Substitutions in a minibinder against a bacterial response regulator receiver domain

The target was a bacterial response regulator receiver domain-containing protein.

Target sequence: MANKLPLIAVVDDEEAICRALKRLIVASHLDVATFPSGQAFLDSLQATRPDCLVLDLHMPGLSGLDVLRALTDAGQRIPAIIITGRDEPASRALCLAAGALAYLPKPLDQAKLLRTIGEAVSDVSGHVE

Starting sequence of the 63-residue minibinder: MSRIEILKEKLDGIKKKYEAFKKKYEAKKKKNPKAVTDVEEDIFDALQNIYTILNLSYQALLQ

Backbone model:
């Protein structure tokens, strides 16, 4: 039977970041859907649930932290990787406390991002390289 | 020059600009955080984004 690729959601209000992440993720043999806002992503959950979320922290409207909290309030357990241009200790602590799997500062390290996505989508405990 | 070579050259160029600006930015912020202007914050954010975009695009071609 054909295997379905893991679906990665990318949420960033900067279109060029979404396109660059999509190219990287597709090149890594993963499926991807991009969203220009936190609200657009939350609305999409009625129809589709991703296996992993790559989520910009600082966006107009709903922030990445607002999205994390909305997911928790809705009982959605989607592994979320926060990306940010400002790596501040308070923001990192709040995101991790809100259930983020990881917190990755820009400029993004593509190897670390892909490794973390692999960990998030793995059905097997502990050994994704 | 191939597409990969052109992109690598641009990536190397932006990396140098980013690292030079970051060095000055961090030194200024360490000495007096409130001395960093809004324009300097905007420039730093822009350089981070350009570097991120070019690096991700380059790495996608290598996959």
């Amino acid at each position: 039977m054909a295997n379905k690729l893991p679906l990665i959601a990318v949420v960033d209000d900067e279109e060029a970041i979404c396109r660059a992440l999509k190219r990287l993720i597709v090149a890594s043999h993963l499926d991807v859907a991009t969203f220009p806002s936190g609200q657009a992503f939350l609305d999409s959950l009625q129809a589709t649930r991703p296996d992993c979320l790559v989520l910009d922290l600082h966006m107009p409207g709903l922030s990445g932290l607002d999205v994390l909290r909305a997911l928790t309030d809705a009982g959605q357990r989607i592994p979320a990787i926060i990306i940010t241009g400002r790596d501040e200790p308070a923001s990192r602590a709040l995101c991790l406390a809100a259930g983020a799997l990881a917190y990755l500062p820009k400029p993004l390290d593509q190897a670390k991002l892909l490794r973390t996505i692999g960990e998030a989508v793995s059905d097997v405990s502990g050994h994704v390289e | 020059m191939s597409r990969i070579e052109i992109l690598k050259e641009k990536l190397d160029g932006i990396k140098k600009k980013y690292e030079a600006f970051k060095k000055k930015y961090e030194a200024k912020k360490k000495k007096n955080p409130k001395a960093v202007t809004d324009v300097e914050e905007d420039i730093f954010d822009a350089l981070q984004n350009i570097y991120t975009i070019l690096n991700l695009s380059y790495q996608a071609l290598l996959q």

Every structure and binding outcome described here came from computation rather than experiment.

1. The first variant carried Q63W at the binder's C-terminus, where Gln63 had rested against target Ala27. With Q63W applied, predicted binding was reduced, and the starting design was retained. The tryptophan kept the contact with Ala27 and also reached target Leu114, so the contacts alone did not explain the decline.

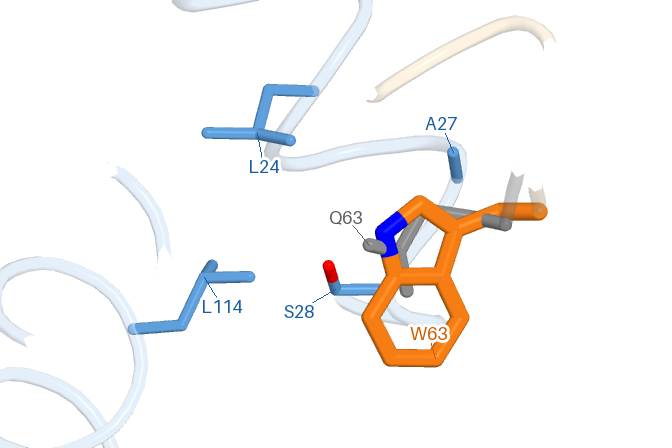
Close-up of Q63W, with the old side chain in gray, the new one in orange, and target Leu24, Ala27, Ser28 and Leu114 in blue. The close-ups each come from a single predicted structure, whose polar contacts are dashed; the discussion ignores those that don't recur across predictions.

2. In the binder's second helix, Q59H replaced a glutamine that lay against target Gln110 and hydrogen-bonded to it. Compared with the starting design, Q59H was predicted to enhance affinity, and this variant became the best design so far. His59 stayed against Gln110 without the hydrogen bond, while binder Leu56 gained contact with target Leu108. Better local packing may have outweighed the lost polar interaction.

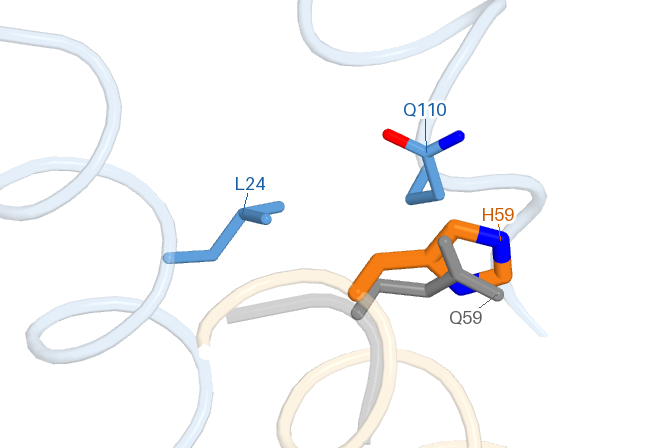
Q59H beside target Leu24 and Gln110.

3. D45F and I53V were introduced together in the second helix. Binder Asp45 had formed a salt bridge with target Arg86, and Ile53 had touched target Ala16, Ile17 and Ala20. The computed binding call for the pair was a gain, and both were carried forward with Q59H. Phe45 lay against Arg86, while the smaller Val53 retained Ala16 and Ile17. Binder Gln48 also added contacts with target Lys106 and Pro107. An aromatic ring can suit arginine's flat guanidinium group, which may have helped, although neither substitution was tested alone.

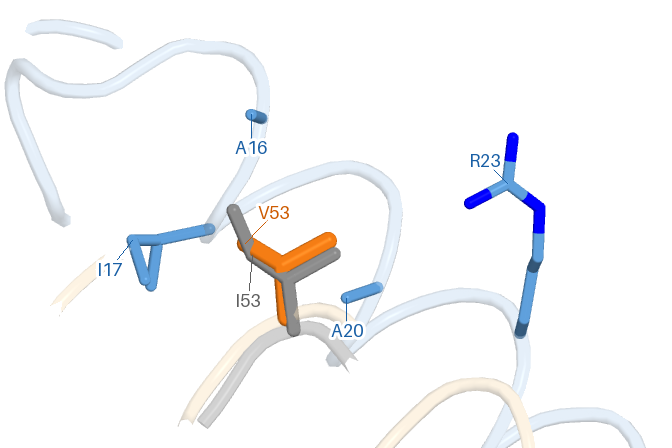
I53V with target Ala16, Ile17, Ala20 and Arg23.

4. The next variant combined F45W with Q48L. Binder Phe45 had contacted target Arg86, while Gln48, a helical turn away, had nestled against target Gly85, Lys106 and Pro107 and hydrogen-bonded to the backbone of the first two. These substitutions within the binding region disfavored modelled binding and were discarded. Leu48 touched the same residues but could not supply the hydrogen bonds. Trp45 added contact with Gly85, yet the salt bridge from binder Glu41 to Arg86 disappeared. Either polar loss could have contributed.

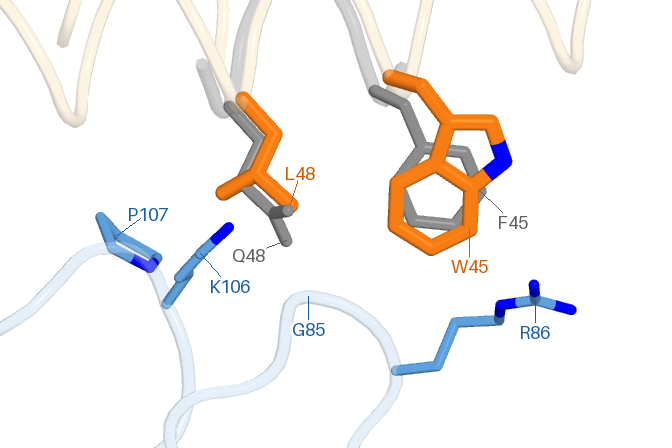
Q48L and F45W with target Gly85, Arg86, Lys106 and Pro107.

5. F45D and H59Q restored the starting residues opposite target Arg86 and Gln110, while S57D replaced a second-helix serine that only grazed target Ala20 and Arg23. Our calculations indicated that the combination strongly disfavored complex formation, and it was not kept. Asp45 and Asp57 formed salt bridges with Arg86 and Arg23, respectively, and Gln59 regained its hydrogen bond, but binder Gln63 lost contact with target Leu24 and Ala27. The added polar interactions apparently could not make up for the two rings removed.

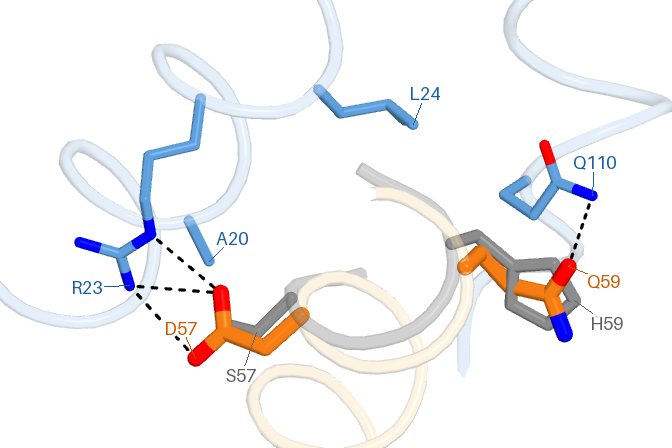
H59Q and S57D with target Ala20, Arg23, Leu24 and Gln110.

6. Q48W alone replaced the binder glutamine that hydrogen-bonded to the backbone of target Gly85 and Lys106. This variant was predicted to be a far worse binder than the best design so far and was set aside. Trp48 still touched both residues, but made neither hydrogen bond and lost contact with target Pro107. A bulky indole was probably ill suited to a site where a slender amide had linked two target loops.

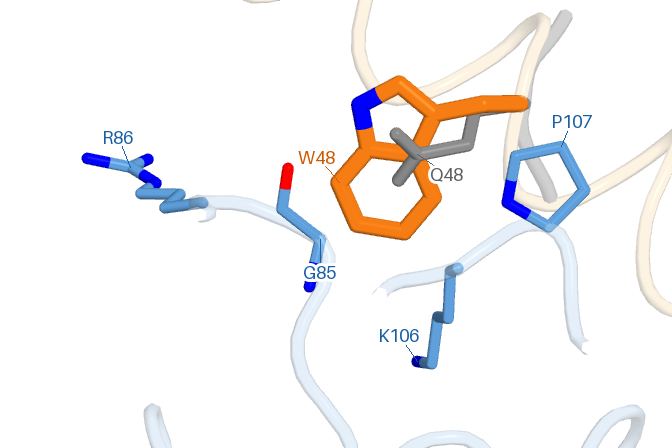
Q48W beside target Gly85, Arg86, Lys106 and Pro107.

7. Q48R put a longer, positively charged side chain in place of the same glutamine bridging target Gly85 and Lys106. With Q48R applied, expected binding was greatly reduced, so Gln48 stayed. Arg48 preserved the surrounding packing and the hydrogen bond to Gly85, but not the one to Lys106. Glutamine's side chain can both donate and accept hydrogen bonds, whereas arginine's only donates, which may explain the loss. Positive charge near target Arg86 and Lys106 may also have been unfavorable.

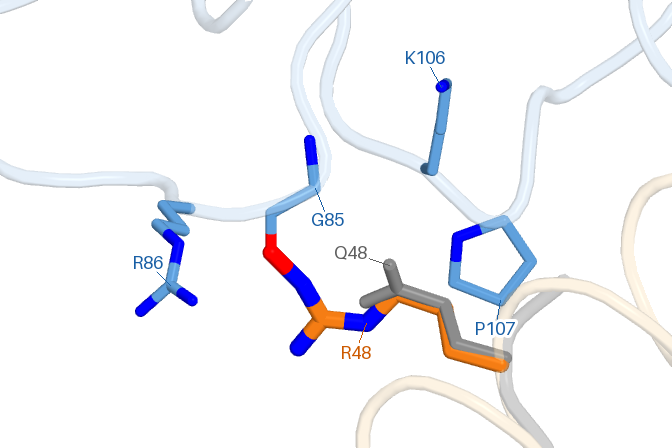
Q48R beside target Gly85, Arg86, Lys106 and Pro107.

8. R3E, E9I and I14M altered the binder's first helix at positions that had no persistent contact with the target. Compared with the best design so far, they were predicted to roughly preserve affinity, and they were not adopted. None of the new side chains engaged the target consistently either, which probably explained why even a charge reversal was tolerated.

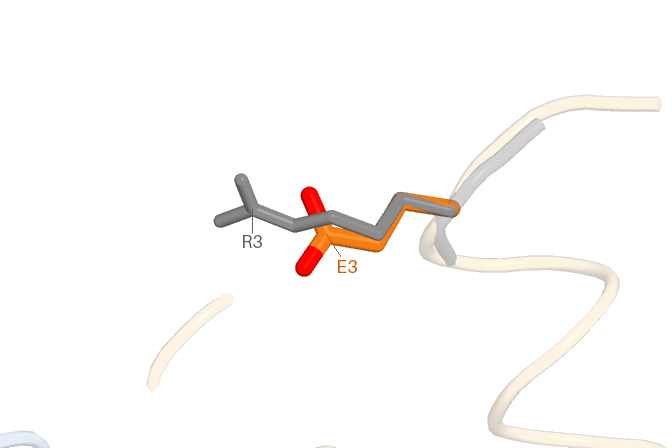
R3E on the binder, with no target residue near enough to be drawn.

9. F45D and H59Q were next applied as a pair, replacing the binder rings that lay against target Arg86 and Gln110. The predicted binding call was a large loss, and Phe45 and His59 were retained. The original salt bridge and hydrogen bond both returned, suggesting that ring packing was worth more at these sites, taken together, than polar pairings that compete with water. The result also showed that S57D had not been needed for a decline like that of variant 5.

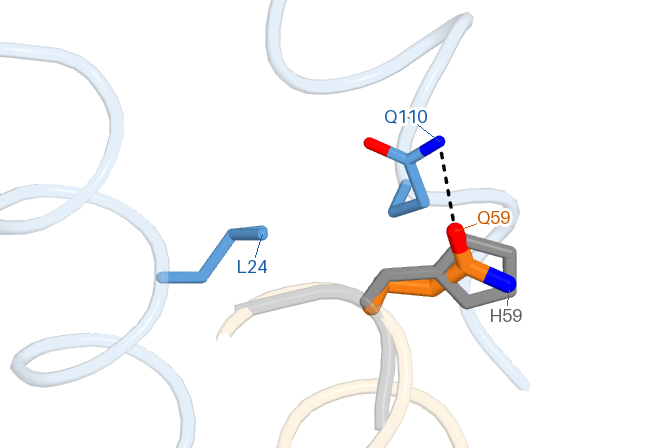
H59Q beside target Leu24 and Gln110.

10. In the second helix, Y51F removed the hydroxyl from a tyrosine resting on target Pro107, and L56A shortened a leucine seated among target Ala20, Leu21 and Leu108. Within the binding region, this pair was computed to disfavor binding and was dropped. Phe51 kept its proline contact, whereas Ala56 touched target Ala20 and Leu24 but no longer reached Leu21 or Leu108. Underfilling that hydrophobic patch seemed the likelier cause, though the two effects were not separated.

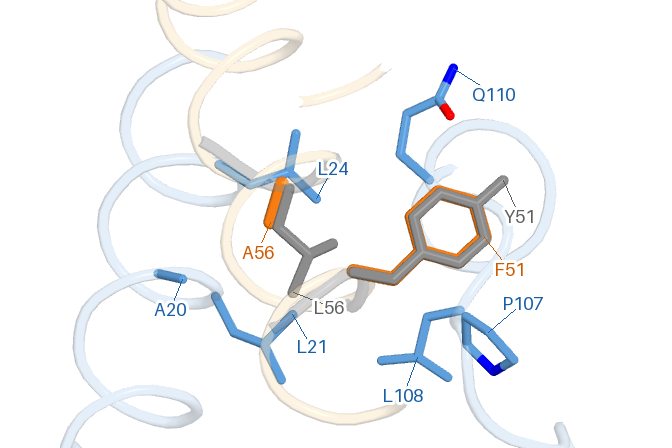
L56A and Y51F with target Ala20, Leu21, Leu24, Pro107 and Leu108.

11. Q48R was combined with V53A and S57E. Binder Gln48 had bonded to the backbone of target Gly85 and Lys106, Val53 had contacted target Ala16 and Ile17, and Ser57 had brushed target Ala20 and Arg23. Our calculations indicated that this set disfavored complex formation, and it was rejected. Arg48 again lacked the bond to Lys106, and Ala53 lost Ile17, but Glu57 formed salt bridges with target Arg19 and Arg23. The decline was smaller than with Q48R alone, perhaps because these charge pairs partly compensated.

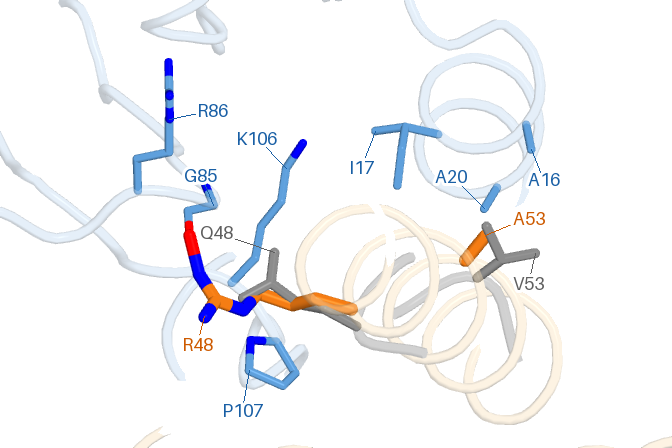
Q48R and V53A with target Ala16, Ile17, Gly85, Lys106 and Pro107.

12. K23A in the first helix and I43T in the second, both at positions without lasting target contact, accompanied Q48R at the glutamine linking target Gly85 and Lys106. The variant was modelled as a far worse binder than the best design so far and was not retained. Ala23 and Thr43 remained unengaged, and Arg48 kept only the hydrogen bond to Gly85. Given its effect alone, Q48R was probably sufficient to account for the result.

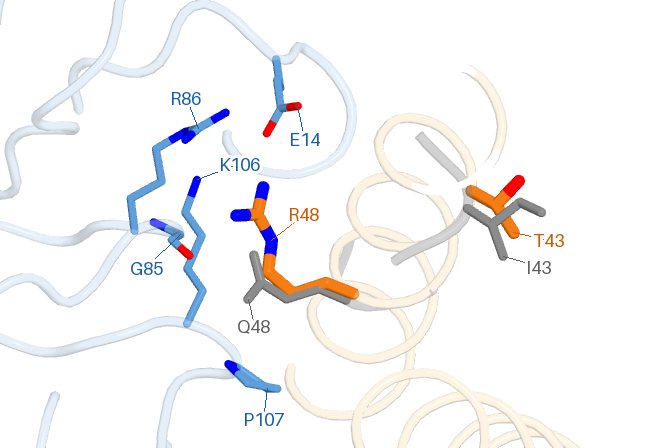
Q48R and I43T with target Glu14, Gly85, Arg86, Lys106 and Pro107.

13. L11K in the first helix and I43T in the second changed residues with no sustained target contact, while S57D replaced the serine skimming target Ala20 and Arg23. With these applied, predicted binding was enhanced, and all three entered the best design so far. Asp57 formed a salt bridge with Arg23 and binder Val53 gained contact with Ala20, although binder Gln63 lost target Leu24. The charge pair was the most direct explanation, but it had not rescued variant 5, and indirect effects of the other two substitutions could not be excluded.

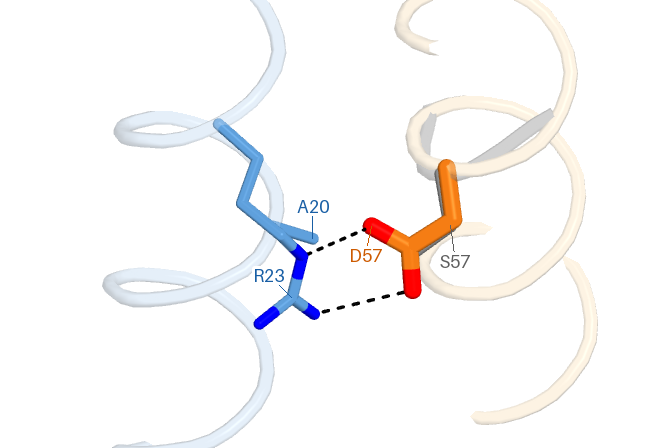
S57D beside target Ala20 and Arg23.

14. Y18R replaced the tyrosine through which the binder's first helix touched target Pro107. Compared with the best design so far, Y18R was predicted to reduce affinity, and Tyr18 was kept. Arg18 still reached the proline, and binder Asn49 gained a hydrogen bond to target Glu14. However, binder Gln48 lost its packing against target Gly85 and its bond to the backbone of target Lys106. Aromatic rings fit well against proline, and the tyrosine may also have helped hold Gln48 in position.

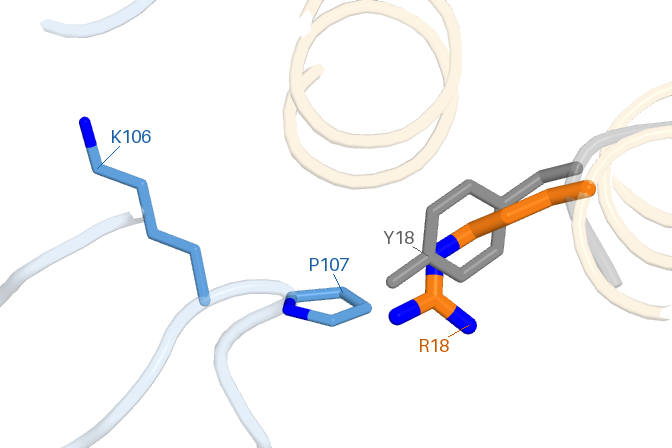
Y18R beside target Lys106 and Pro107.

15. N55T, L56F and D57S changed consecutive residues of the second helix. Binder Asn55 had hydrogen-bonded to the backbone of target Leu108, Leu56 had contacted target Ala20, Leu21 and Leu108, and Asp57 had paired with target Arg23. The computed binding call was a large loss, and none was carried forward. Phe56 additionally reached target Leu24, Gln110 and Leu113, but the hydrogen bond and salt bridge were gone, and binder Thr52 lost contact with Leu108. The missing polar interactions, crowding by the larger ring, or both may have been responsible.

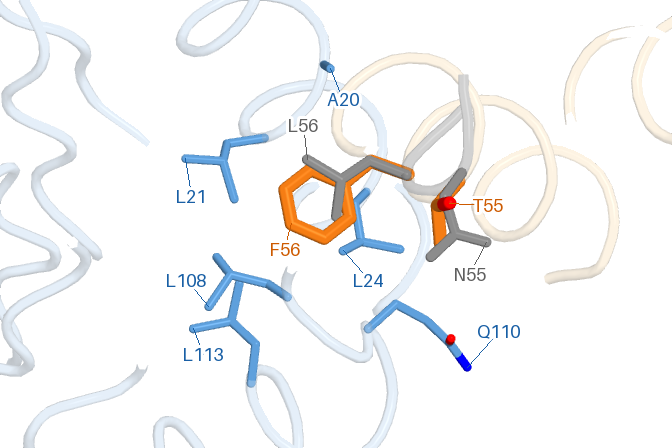
L56F and N55T with target Ala20, Leu21, Leu24, Leu108, Gln110 and Leu113.

16. Y18T, N49Q and D57S were made together. Binder Tyr18 had rested on target Pro107, Asn49 in the second helix had made only glancing contact with target Glu14, Ile17 and Lys106, and Asp57 had paired with target Arg23. These substitutions in the binding region strongly disfavored predicted binding and were discarded. Gln49 hydrogen-bonded to Glu14 and Lys106, but Thr18 no longer held the proline, and salt bridges were lost both at Arg23 and between binder Glu41 and target Arg86. Together with looser packing around binder Gln48, these losses probably outweighed the new bonds.

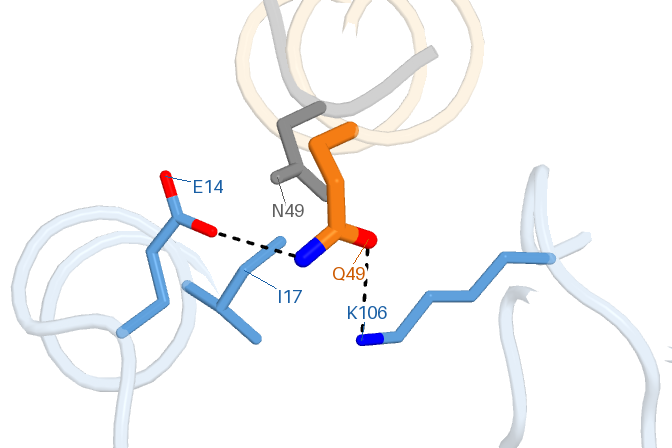
N49Q beside target Glu14, Ile17 and Lys106.

17. T52F enlarged a second-helix threonine lying against target Ile17 and Leu108, while Q63A trimmed the terminal glutamine beside target Ala27. Our calculations indicated that the pair disfavored complex formation, leaving the best design so far unchanged. Ala63 still touched Ala27, and Phe52 extended to target Lys106 and Pro107. However, Leu108 lost both its backbone hydrogen bond with binder Asn55 and its contact with binder Leu56, suggesting that the ring gained surface at its neighbors' expense.

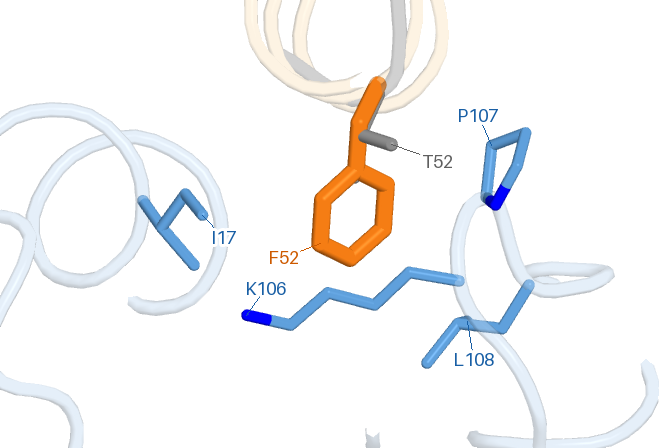
T52F with target Ile17, Lys106, Pro107 and Leu108.

18. F45W and L56M replaced the binder phenylalanine facing target Arg86 and the leucine set among target Ala20, Leu21 and Leu108. This variant was expected to be a far worse binder than the best design so far and was not adopted. Both positions kept their partners, with Trp45 adding target Gly85 and Met56 adding target Gln110. As in variant 4, tryptophan at position 45 coincided with loss of the salt bridge from binder Glu41 to Arg86. The indole may have disturbed that pairing, though methionine's flexibility could also have carried a cost.

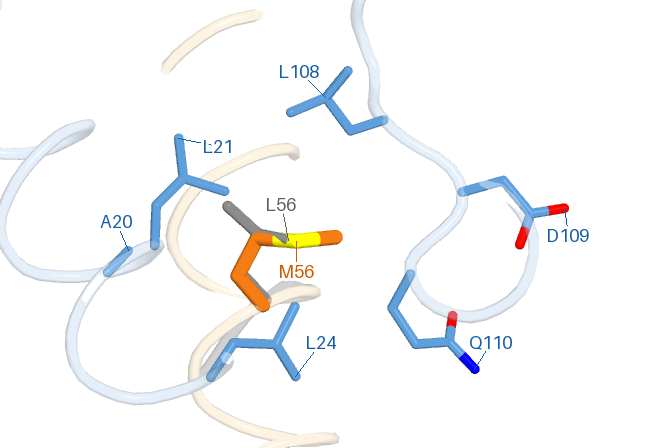
L56M with target Ala20, Leu21, Leu24, Leu108 and Gln110.

19. F45Y, Q48W and H59Y replaced binder Phe45 at target Arg86, Gln48 at target Gly85, Lys106 and Pro107, and His59 at target Gln110. With these applied, predicted binding was greatly reduced, and the variant was rejected. The binder could not be placed reliably on the target, so no new contacts could be interpreted. Q48W had been very unfavorable alone and was a plausible cause, while the effects of the tyrosines remained unknown.

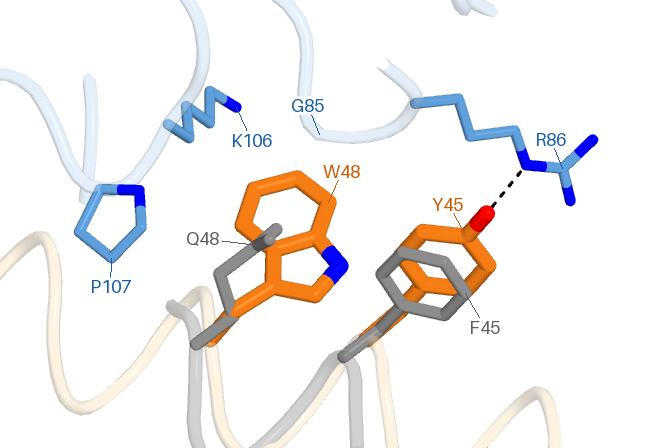
Q48W and F45Y with target Gly85, Arg86, Lys106 and Pro107.

The best design overall was variant 13, which carried L11K, I43T, D45F, I53V, S57D and Q59H. It was predicted to bind far better than the starting design, and its interface was modelled with confidence.

Final sequence: MSRIEILKEKKDGIKKKYEAFKKKYEAKKKKNPKAVTDVEEDTFFALQNIYTVLNLDYHALLQ

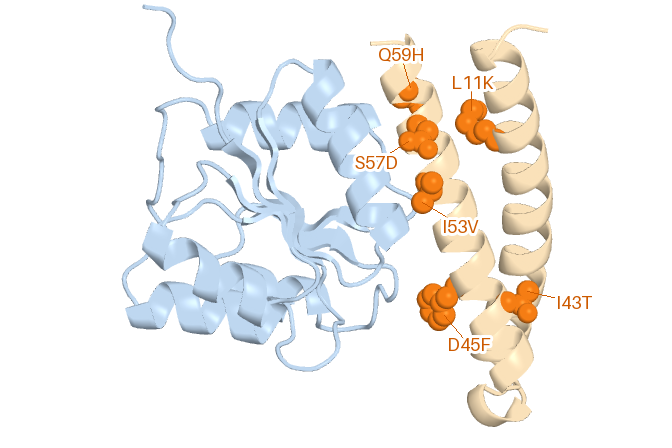
The whole final complex, with the target in pale blue, the binder in pale orange, and side chains that differ from the start as orange spheres.

Taken together, the predictions favored a binder whose second helix combined hydrogen bonds to the target's loop backbones with moderately sized side chains against its helical surface. The clearest preference was for glutamine at binder position 48, linking target Gly85 and Lys106, since every variant that replaced it fared worse. Nearby, the favored arrangement placed binder Phe45 and Glu41 at target Arg86, binder Tyr18 and Tyr51 against target Pro107, and the amide of binder Asn55 at the backbone of target Leu108.

Along the hydrophobic surface formed by target Ala16, Ile17, Ala20, Leu21 and Leu108, the predictions favored compact Thr52 and Val53 and a leucine at position 56. Farther along the binder, they favored an acidic residue at 57 opposite target Arg23 and histidine at 59 against target Gln110, with Ala60 and Gln63 covering target Leu24 and Ala27. Many of these preferences came from combined substitutions and were less certain than those at positions 18, 48, 59 and 63, which were tested singly.

The predictions argued against tryptophan at binder positions 48 and 63 and arginine at 18 and 48. More tentatively, they disfavored tryptophan at 45, phenylalanine at 52, and alanine, phenylalanine or methionine at 56. Larger side chains often reached more of the target without improving predicted binding, particularly when an existing backbone hydrogen bond or salt bridge was lost in the same variant.